# Designing a minibinder against a Ktedonobacterales N-acetyltransferase domain

A tyrosine on one of the target's beta strands sits in the middle of this site, where the starting binder pairs with its backbone and gathers side chains around its ring. The target is an N-acetyltransferase domain-containing protein from Ktedonobacterales, and the binder is an 88-residue minibinder. Every structure and outcome here is computed, and none has been confirmed by experiment.

Target sequence: MGGLWRDKQVRQYLGGVVSEEIVEKKLQWLQMHWDQAGFGQWTVYEKATGQIVGLCGLHHAHHTGDGIELSYEFYPAFWGKGIATEAAQTCLTQGFEQLGLERILVITQEANTASCRLAEKLGMRKIDRRWEWEAWQSIYELTREKFSV

Starting binder: GKNPGYFLVSPPPPDSGGEKENKVAEYVSPDSDSGFTKKDLKKILKGLDKNIKDVKKNSGKYSKKTVKLLLNFLNSNKKIVKKLLKKQ

Folding the sequences together gives this model.
């Protein structure tokens, strides 16, 4: 898990290589979010190998007004295998069907073409952009109605 | 389909009070209604052991504090998977 956050390709879209203190804070935040909210990011394992391939899940967005965000991070070696799409679709189903959410956002750097393409593949629509974390962020939305149709 | 298959594992709960049930098995697999088998869990355990070995083998690339944090996280996942295996 810590290795995922230190991988250079994944890190280039999350603000660069992060310190061990940031890794600890992210692991602690992930646990606390699950404990407080009853949902959060999942550790994704590949069945064939049993290897950790990434993180994927729902959480409260950084800004309260944005509601619930889907986020995903995968080791580059597992890109293009369809794992990210399957995990993200599972998380969206959880959000709309089990948690009763009305909408879910993806907020990701515009330069992160892979992340943006995944959001589009999931049927999400770009609704806005925001300058944050020293980069433009694209904001994608999927509503419960659009997910069901 | 030919999808590679995966399963999702929640992080361990911070409070494991004596009589309370741990809810590690509350995750969704797109391959099935409820998600994981003893065989799948054994593969995850083997993968976790490999990750732990790799962290120890490559410990010189990290600070001692980072190694400890990574090992604590991996061992925590391992503990949950072992607990699920006992319930099978």
């Amino acid at each position: 898990m810590g290795g995922l956050w230190r991988d250079k390709q994944v890190r280039q879209y999350l603000g660069g290589v992060v310190s061990e203190e940031i890794v600890e804070k992210k692991l602690q935040w992930l646990q606390m979010h699950w404990d407080q909210a009853g949902f959060g990011q999942w550790t994704v394992y590949e069945k064939a190998t049993g290897q950790i391939v990434g993180l994927c899940g729902l959480h409260h967005a950084h800004h309260t007004g944005d509601g619930i965000e889907l986020s995903y991070e995968f080791y580059p070696a597992f890109w293009g295998k369809g794992i990210a799409t399957e995990a993200a679709q599972t998380c969206l189903t959880q959000g709309f069907e089990q948690l009763g959410l009305e909408r879910i956002l993806v907020i990701t750097q515009e330069a992160n073409t892979a992340s943006c393409r995944l959001a589009e593949k999931l049927g999400m629509r770009k609704i806005d952009r925001r300058w944050e974390w020293e980069a433009w962020q694209s904001i994608y939305e999927l509503t419960r109605e659009k997910f069901s149709v | 389909g030919k999808n590679p298959g995966y399963f999702l594992v929640s992080p361990p709960p911070p409070d494991s009070g004596g009589e309370k049930e741990n809810k590690v098995a509350e995750y969704v697999s797109p391959d099935s209604d409820s998600g994981f088998t003893k065989k799948d869990l054994k593969k995850i355990l083997k993968g976790l052991d490999k990750n732990i070995k790799d962290v120890k083998k490559n410990s010189g690339k990290y600070s001692k504090k980072t190694v400890k944090l990574l090992l604590n996280f991996l061992n925590s996942n391992k503990k949950i998977v072992k607990k699920l295996l006992k319930k099978q």

That tyrosine is target Y45. The binder's first strand runs alongside target T43 to Y45, and the loop that follows crosses target L30, Q31 and W34. Its second helix lies by target Y45, and its third by target E24 and L27. All substitutions are in the binder, and each mutant is made from and compared with the running best, initially the starting design.

## The paired strand and the third helix

L8P/T66D reduces predicted binding. Binder L8 lies against target W42 and V44, while binder T66 only grazes target E20, and the model cannot place the mutant with confidence. Proline suits a strand poorly, and aspartate would bring negative charge toward a glutamate, so either could be responsible. The starting design stays.

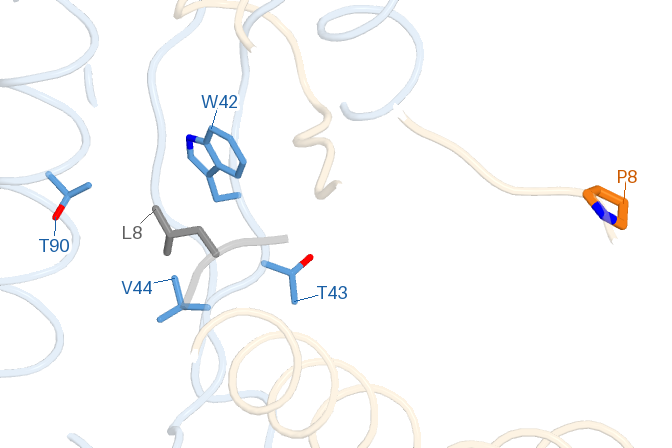
L8P laid onto the earlier pose near target W42, T43, V44 and T90, with the old side chain gray, the new one orange and target residues blue. The close-ups each come from a single predicted structure, whose polar contacts are dashed; the discussion ignores those that don't recur across predictions.

With D40E/F73A, the binder is less likely to bind, by the model, and neither substitution is kept. Binder D40 hardly reaches target K47, whereas the F73 ring rests on target M1 and L27. The mutant has no reliable pose. Removing the ring seems the likelier cause, though the pair is not separated.

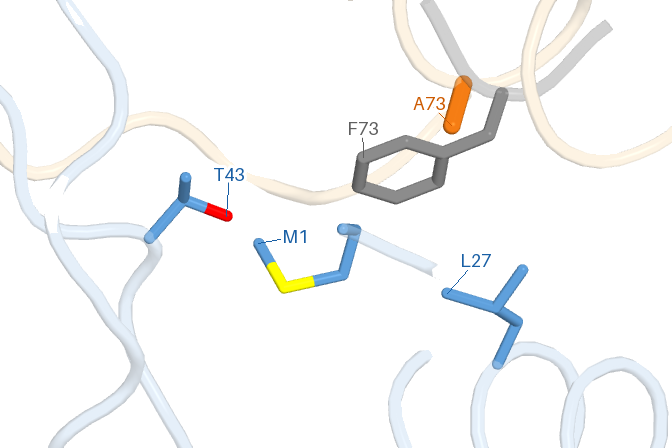
F73A laid onto the earlier pose, with target M1, L27 and T43.

Predicted binding is greatly reduced by L48R/K65Y, which is dropped. Binder L48 sits against target Y45, and binder K65 skims target E24. Again no dependable pose emerges. Arginine may put charge where a nonpolar contact is needed, while tyrosine removes a positive charge near an acidic patch.

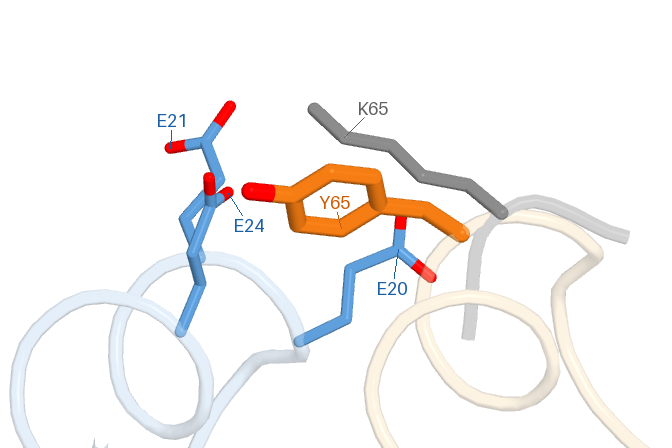
K65Y laid onto the earlier pose, with target E20, E21 and E24.

F73Y improves predicted binding and becomes the running best. The phenylalanine touches target M1 and L27. The tyrosine gives up M1, keeps L27, reaches target L30 and T43, and hydrogen-bonds to T43. Binder L69 also picks up target Q28. The gain comes from one added hydroxyl, which appears to anchor the ring to the target's strand while preserving its nonpolar packing.

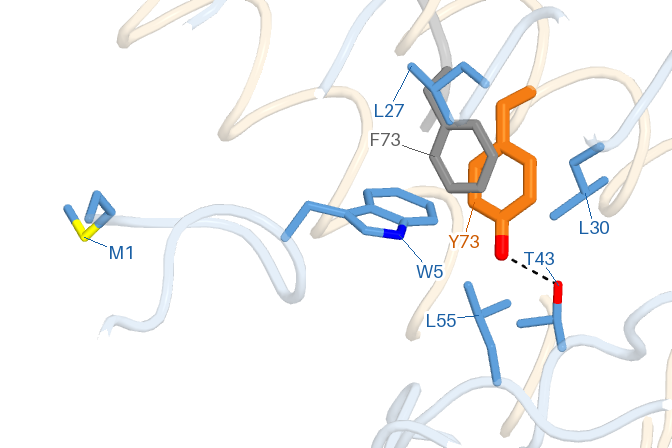
F73Y among target M1, W5, L27, L30, T43 and L55.

The mutant V9N/Y62T is less likely to bind, by the model, and is set aside. Binder V9 pairs its backbone with target T43 and leans on target Y45, while binder Y62 contacts target R6. The mutant docks differently, with N9 hydrogen-bonded to target E69 and T62 to target E20. Asparagine favors strands less than valine does, which could help explain the lost pairing.

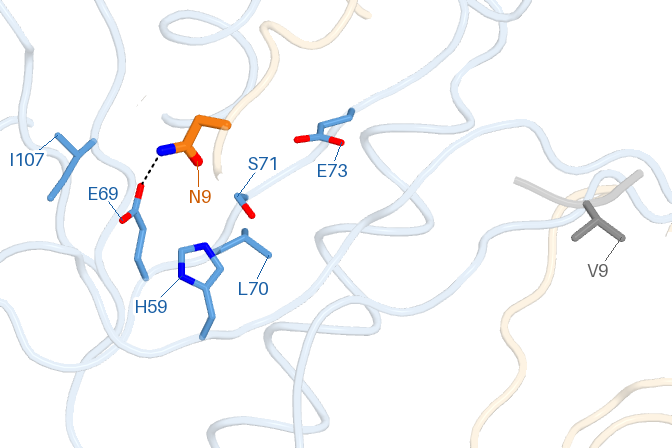
V9N with the old binder laid onto the new pose, near target H59, E69, S71 and E73.

For V9A/L69I, predicted binding is sharply reduced, and the running best stands. Binder V9 supplies the strand contacts just described, and binder L69 lies across target E24, L27 and Q28. The mutant's placement is uncertain. Alanine offers less surface and weaker strand preference, and beta-branched isoleucine suits a helix less well than leucine, so both may contribute.

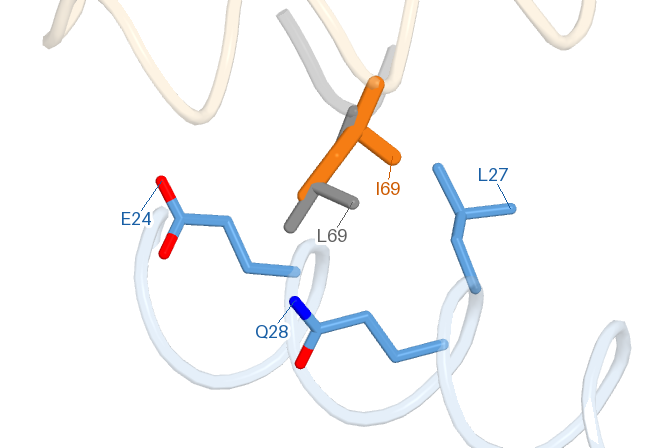
L69I beside target E24, L27 and Q28.

## The strand's flank and the target's K47 loop

Y6Q/V28I leaves predicted binding essentially unchanged and is not adopted. Binder Y6 contacts target E86 and A87 and hydrogen-bonds to the E86 backbone and to T90, but Q6 finds no steady partner. Binder I28 retains the valine's contact with target W42 and exchanges target T90 for V44. The pose shifts, with binder Y62 moving from target R6 to E20 and binder Y73 leaving target L27. The contacts do not explain why these losses cost so little.

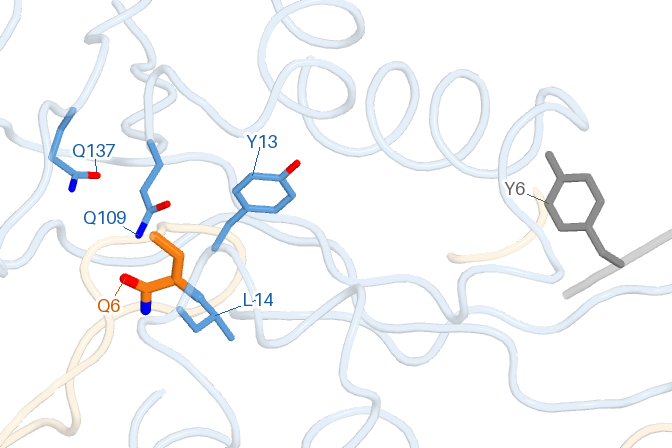
Y6Q with the old binder laid onto the new pose, and target Y13, L14, Q109 and Q137.

The model rates V28H/G35D less likely to bind, so it goes no further. Binder V28 leaves target W42 and T90, and as histidine hydrogen-bonds to target K47 in a shifted pose. Binder G35 has a backbone hydrogen bond to that lysine, whereas D35 makes no lasting contact, and binder P4 loses its own bond to it. New contacts with target Y45, Q31 and W34 apparently do not compensate.

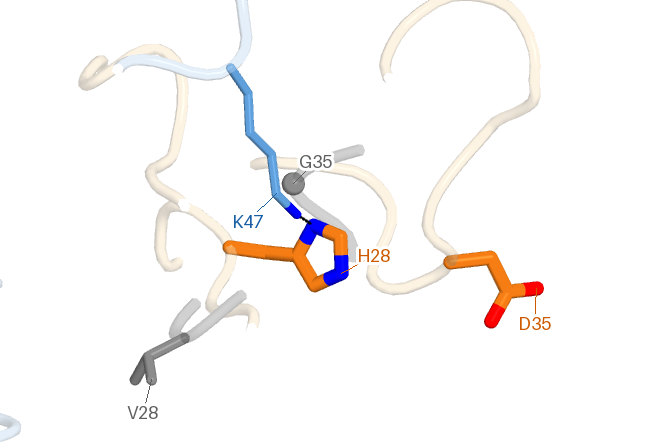
V28H/G35D with the old binder laid onto the new pose, and target K47.

K43M reduces predicted binding and is discarded. Binder K43 hydrogen-bonds to the backbone of target A48, whereas methionine only rests against target T49. The pose shifts, gaining contacts with target E86 and Q31 but losing those of binder P4 with target K47 and binder V28 with target W42. Since this substitution is alone, it suggests that the target's loop prefers a side chain able to donate hydrogen bonds to its carbonyls.

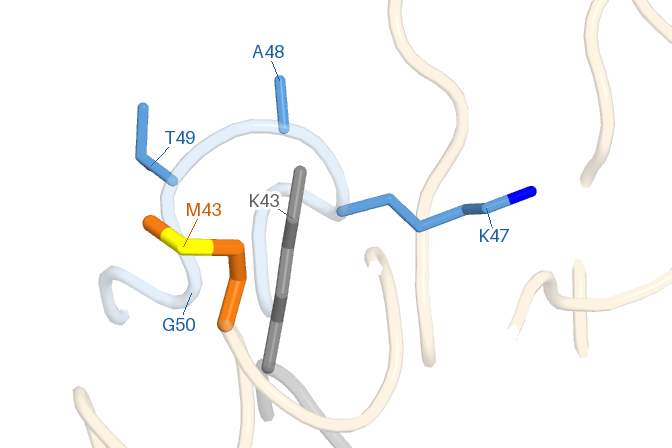
K43M beside target K47, A48, T49 and G50.

With K43R/Y62M, predicted binding is improved, and both enter the running best. In place of the lysine's bond to target A48, binder R43 bonds to the backbone of target K47 and lies along A48 and T49. Binder M62 only brushes target R6 and E20, where the tyrosine rested on R6. Arginine, offering both donors and a broad surface, is the more plausible source of the gain, but it is not tested alone.

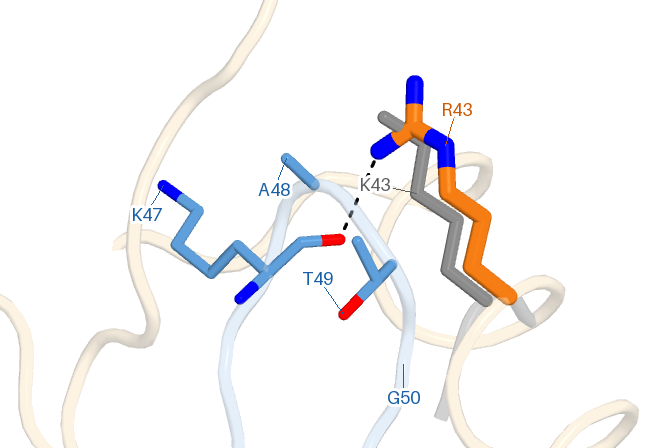
K43R beside target K47, A48, T49 and G50.

## The proline-rich loop and the second helix

P11N/G47N is more likely to bind, by the model, and is carried forward. In the running best, binder P11 has no steady contact. N11 fits against target L30 and W34 and hydrogen-bonds to target T43 and the Q41 backbone. Binder G47 scarcely meets target G50, while N47 contacts both G50 and Q51. Binder P13 also gains target Q31 and D35, and binder N3 bonds to target E86. The amide at 11 seems well matched to the polar groups along the strand, though either asparagine may help.

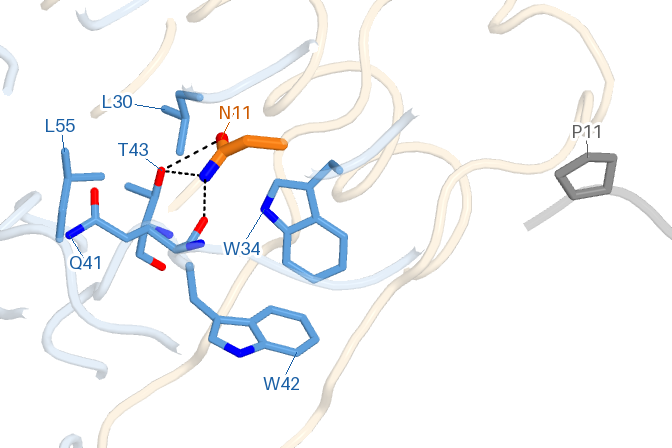
P11N with the old binder laid onto the new pose, among target L30, W34, Q41, W42 and T43.

Under I44F/N72S, predicted binding is strongly reduced, so neither is retained. Binder I44 sits on target Y45, but F44 contacts target K47 and G50 instead. Position 72 grazes target Q31 with either side chain. Elsewhere, contacts with target G50 and L14 appear, while binder Y6 loses target I83, binder P13 loses target Q31, and binder T66 loses a backbone bond to target E24. The ring may be too bulky for the space beside Y45, although the serine cannot be cleared.

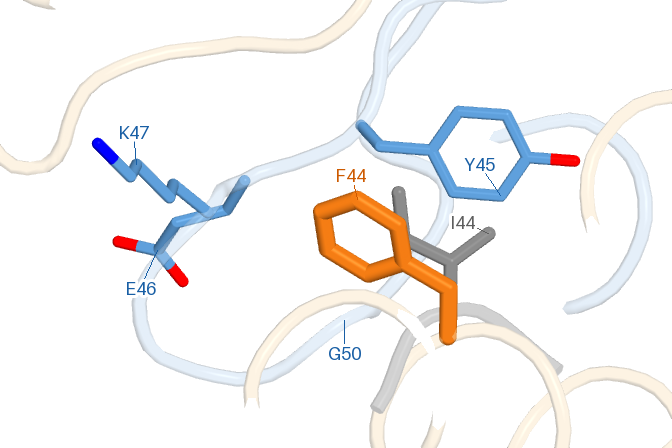
I44F near target Y45, E46, K47 and G50.

## Along the strand and its surroundings

Y6F/P30K makes no real difference to predicted binding, and the running best is kept. Binder F6 holds on to target V44 and I83 but loses the tyrosine's contacts with E86 and A87, including the bond to the E86 backbone. Binder P30 skims target E86, and K30 has no steady partner. Bonds from binder N3 and T66 disappear, while binder Y27 gains target Q98 and binder S32 bonds to target K47. The hydroxyl at 6 looks dispensable here.

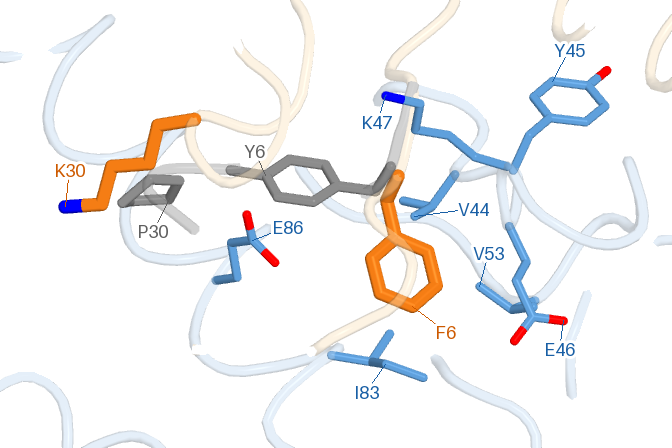
Y6F/P30K with target V44, Y45, K47, I83 and E86.

Y6D/F7L is less likely to bind, by the model, and is not taken up. Binder Y6 loses its seat on target V44, I83, E86 and A87, and position 7 loses its backbone pairing with target Y45. The binder adopts a different pose, in which neither new residue holds a contact. Glutamine and phenylalanine are tolerated at 6 in other mutants, so aspartate's charge near target E86, or the leucine at 7, may matter more than the missing tyrosine.

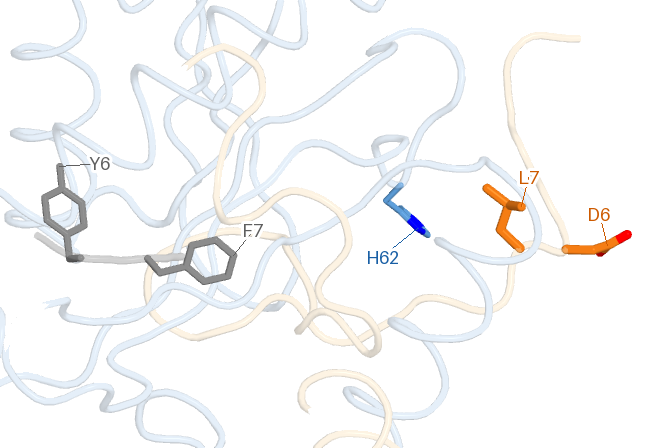
Y6D/F7L with the old binder laid onto the new pose, and target H62.

For P30K alone, predicted binding is unchanged, and the proline stays. Both side chains merely brush target E86, so placing lysine near this glutamate yields no steady salt bridge. This also suggests that Y6F is close to neutral in the earlier pair.

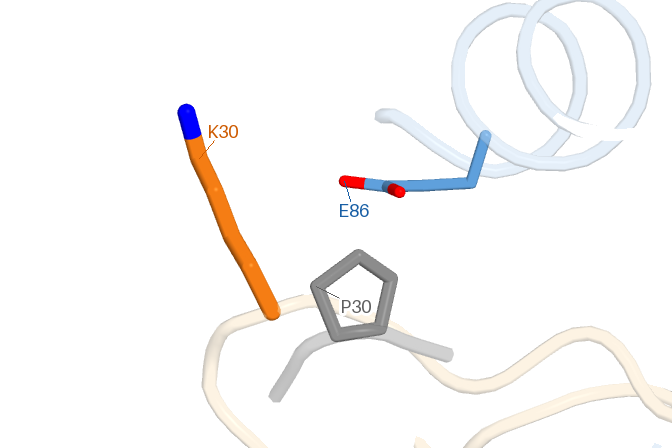
P30K near target E86.

G5P leaves predicted binding about where it is and is not kept. Binder P5 preserves the glycine's backbone hydrogen bond with target K47. Binder P4 gains a backbone bond to the same lysine, while binder N3 loses its bond to target E86. This loop position evidently accommodates a rigid residue.

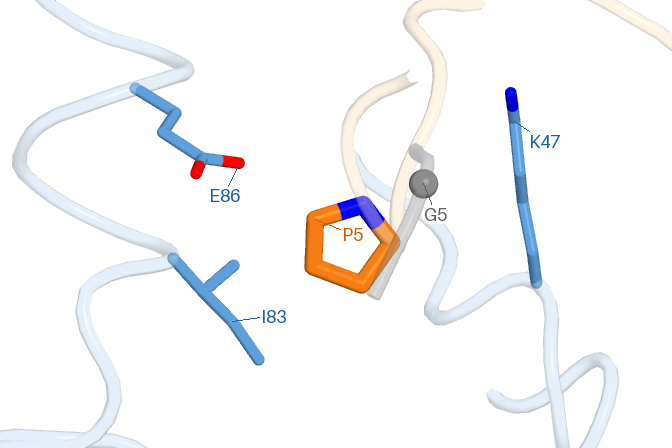
G5P near target K47, I83 and E86.

Predicted binding is reduced with S32Q/T66N, which is left behind. Neither side chain at binder position 32 holds a target contact. Binder T66 hydrogen-bonds to target E20 and E24, but N66 keeps only E20, contacting it and bonding to its backbone. The pose shifts, and binder S63 also loses its bond to target E24. A small hydroxyl side chain probably fits these glutamates better, although T66N is not isolated.

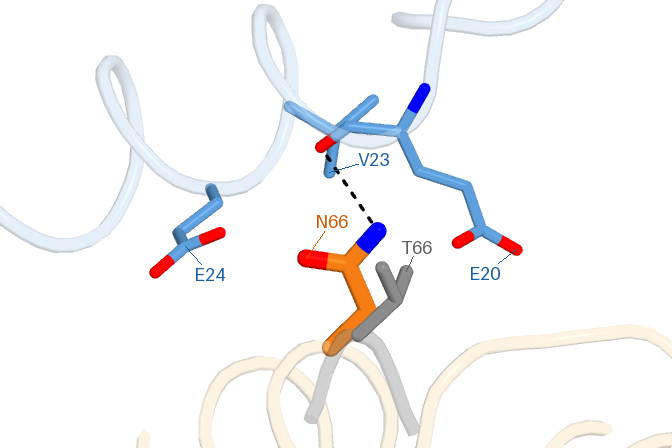
T66N beside target E20, V23 and E24.

With P12L, the binder is about as likely to bind as before, by the model, and the running best holds. Binder P12 lightly touches target Q31 and W34, whereas leucine settles against W34. Binder Y6 meanwhile loses target I83. The added nonpolar contact brings no net benefit.

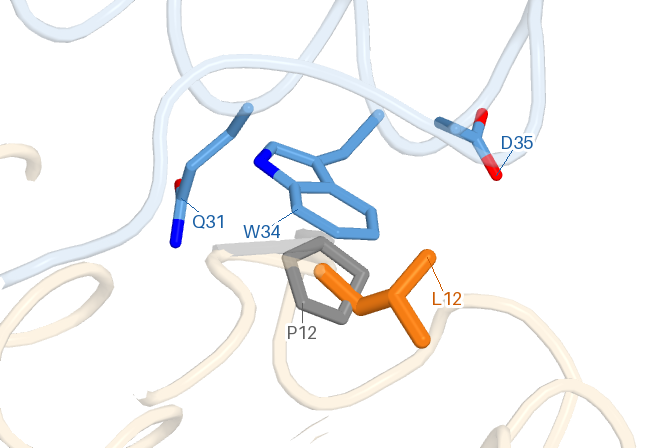
P12L beside target Q31, W34 and D35.

F7V/L48I improves predicted binding and becomes the running best. Binder V7 keeps the backbone pairing with target Y45 and adds contact with target K47. Binder I48 rests on target Y45, as the leucine does. Binder P4 gains a backbone bond to target K47, binder Y27 reaches target W42 and binder N77 closes on target Y45, while binder N3 loses its bond to target E86. Valine's strand preference may help, but the two substitutions cannot be credited separately.

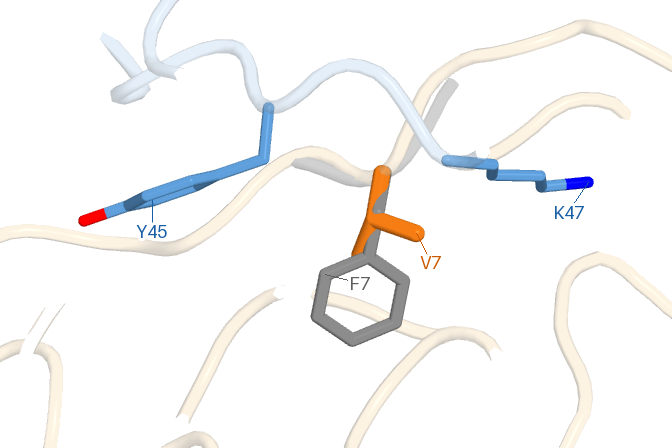
F7V beside target Y45 and K47.

## The whole interface

The overall best design carries F7V/P11N/K43R/G47N/L48I/Y62M/F73Y. By the model, it is far more likely to bind than the starting design, and its interface is predicted with confidence.

Final binder: GKNPGYVLVSNPPPDSGGEKENKVAEYVSPDSDSGFTKKDLKRILKNIDKNIKDVKKNSGKMSKKTVKLLLNYLNSNKKIVKKLLKKQ

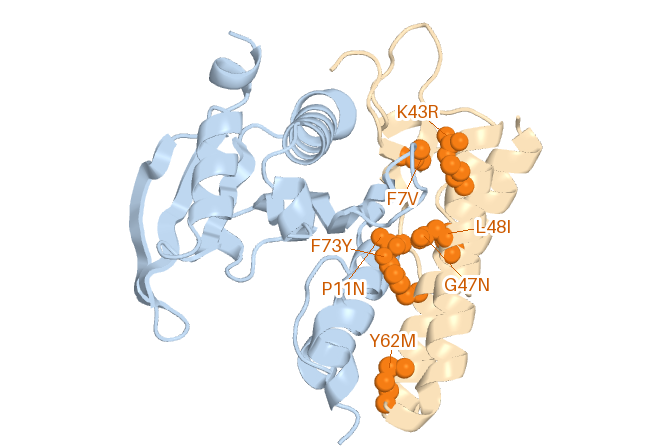
The final complex, with the target pale blue, the binder pale orange and side chains that differ from the start as orange spheres.

## What this target wants from a binder

The predictions favor a binder strand whose backbone pairs with target T43, Y45 and K47, with strand-friendly nonpolar side chains: valine at binder positions 7 and 9 and leucine at 8. Around the ring of target Y45, they favor aliphatic residues, with isoleucine at binder 44 and 48.

Polar groups appear most useful where they meet a specific partner. Tyrosine at binder 73, the one gain traced to a single substitution, combines nonpolar contact with a hydrogen bond to target T43. Asparagine at binder 11 bonds to that same threonine. Binder 43 favors a long donor such as arginine for the backbone of target K47 and A48. On the third helix, threonine at 66 suits target E20 and E24, and leucine at 69 covers target L27 and Q28. Binder positions 5, 12 and 30 tolerate the changes tried, and position 6 accepts some.

The predictions argue against methionine at binder 43. More tentatively, since these come in pairs, they disfavor proline or aspartate in the strand, alanine or asparagine at 9, a large ring at 44, charge at 48, loss of the ring at 73, and aspartate or asparagine at 66.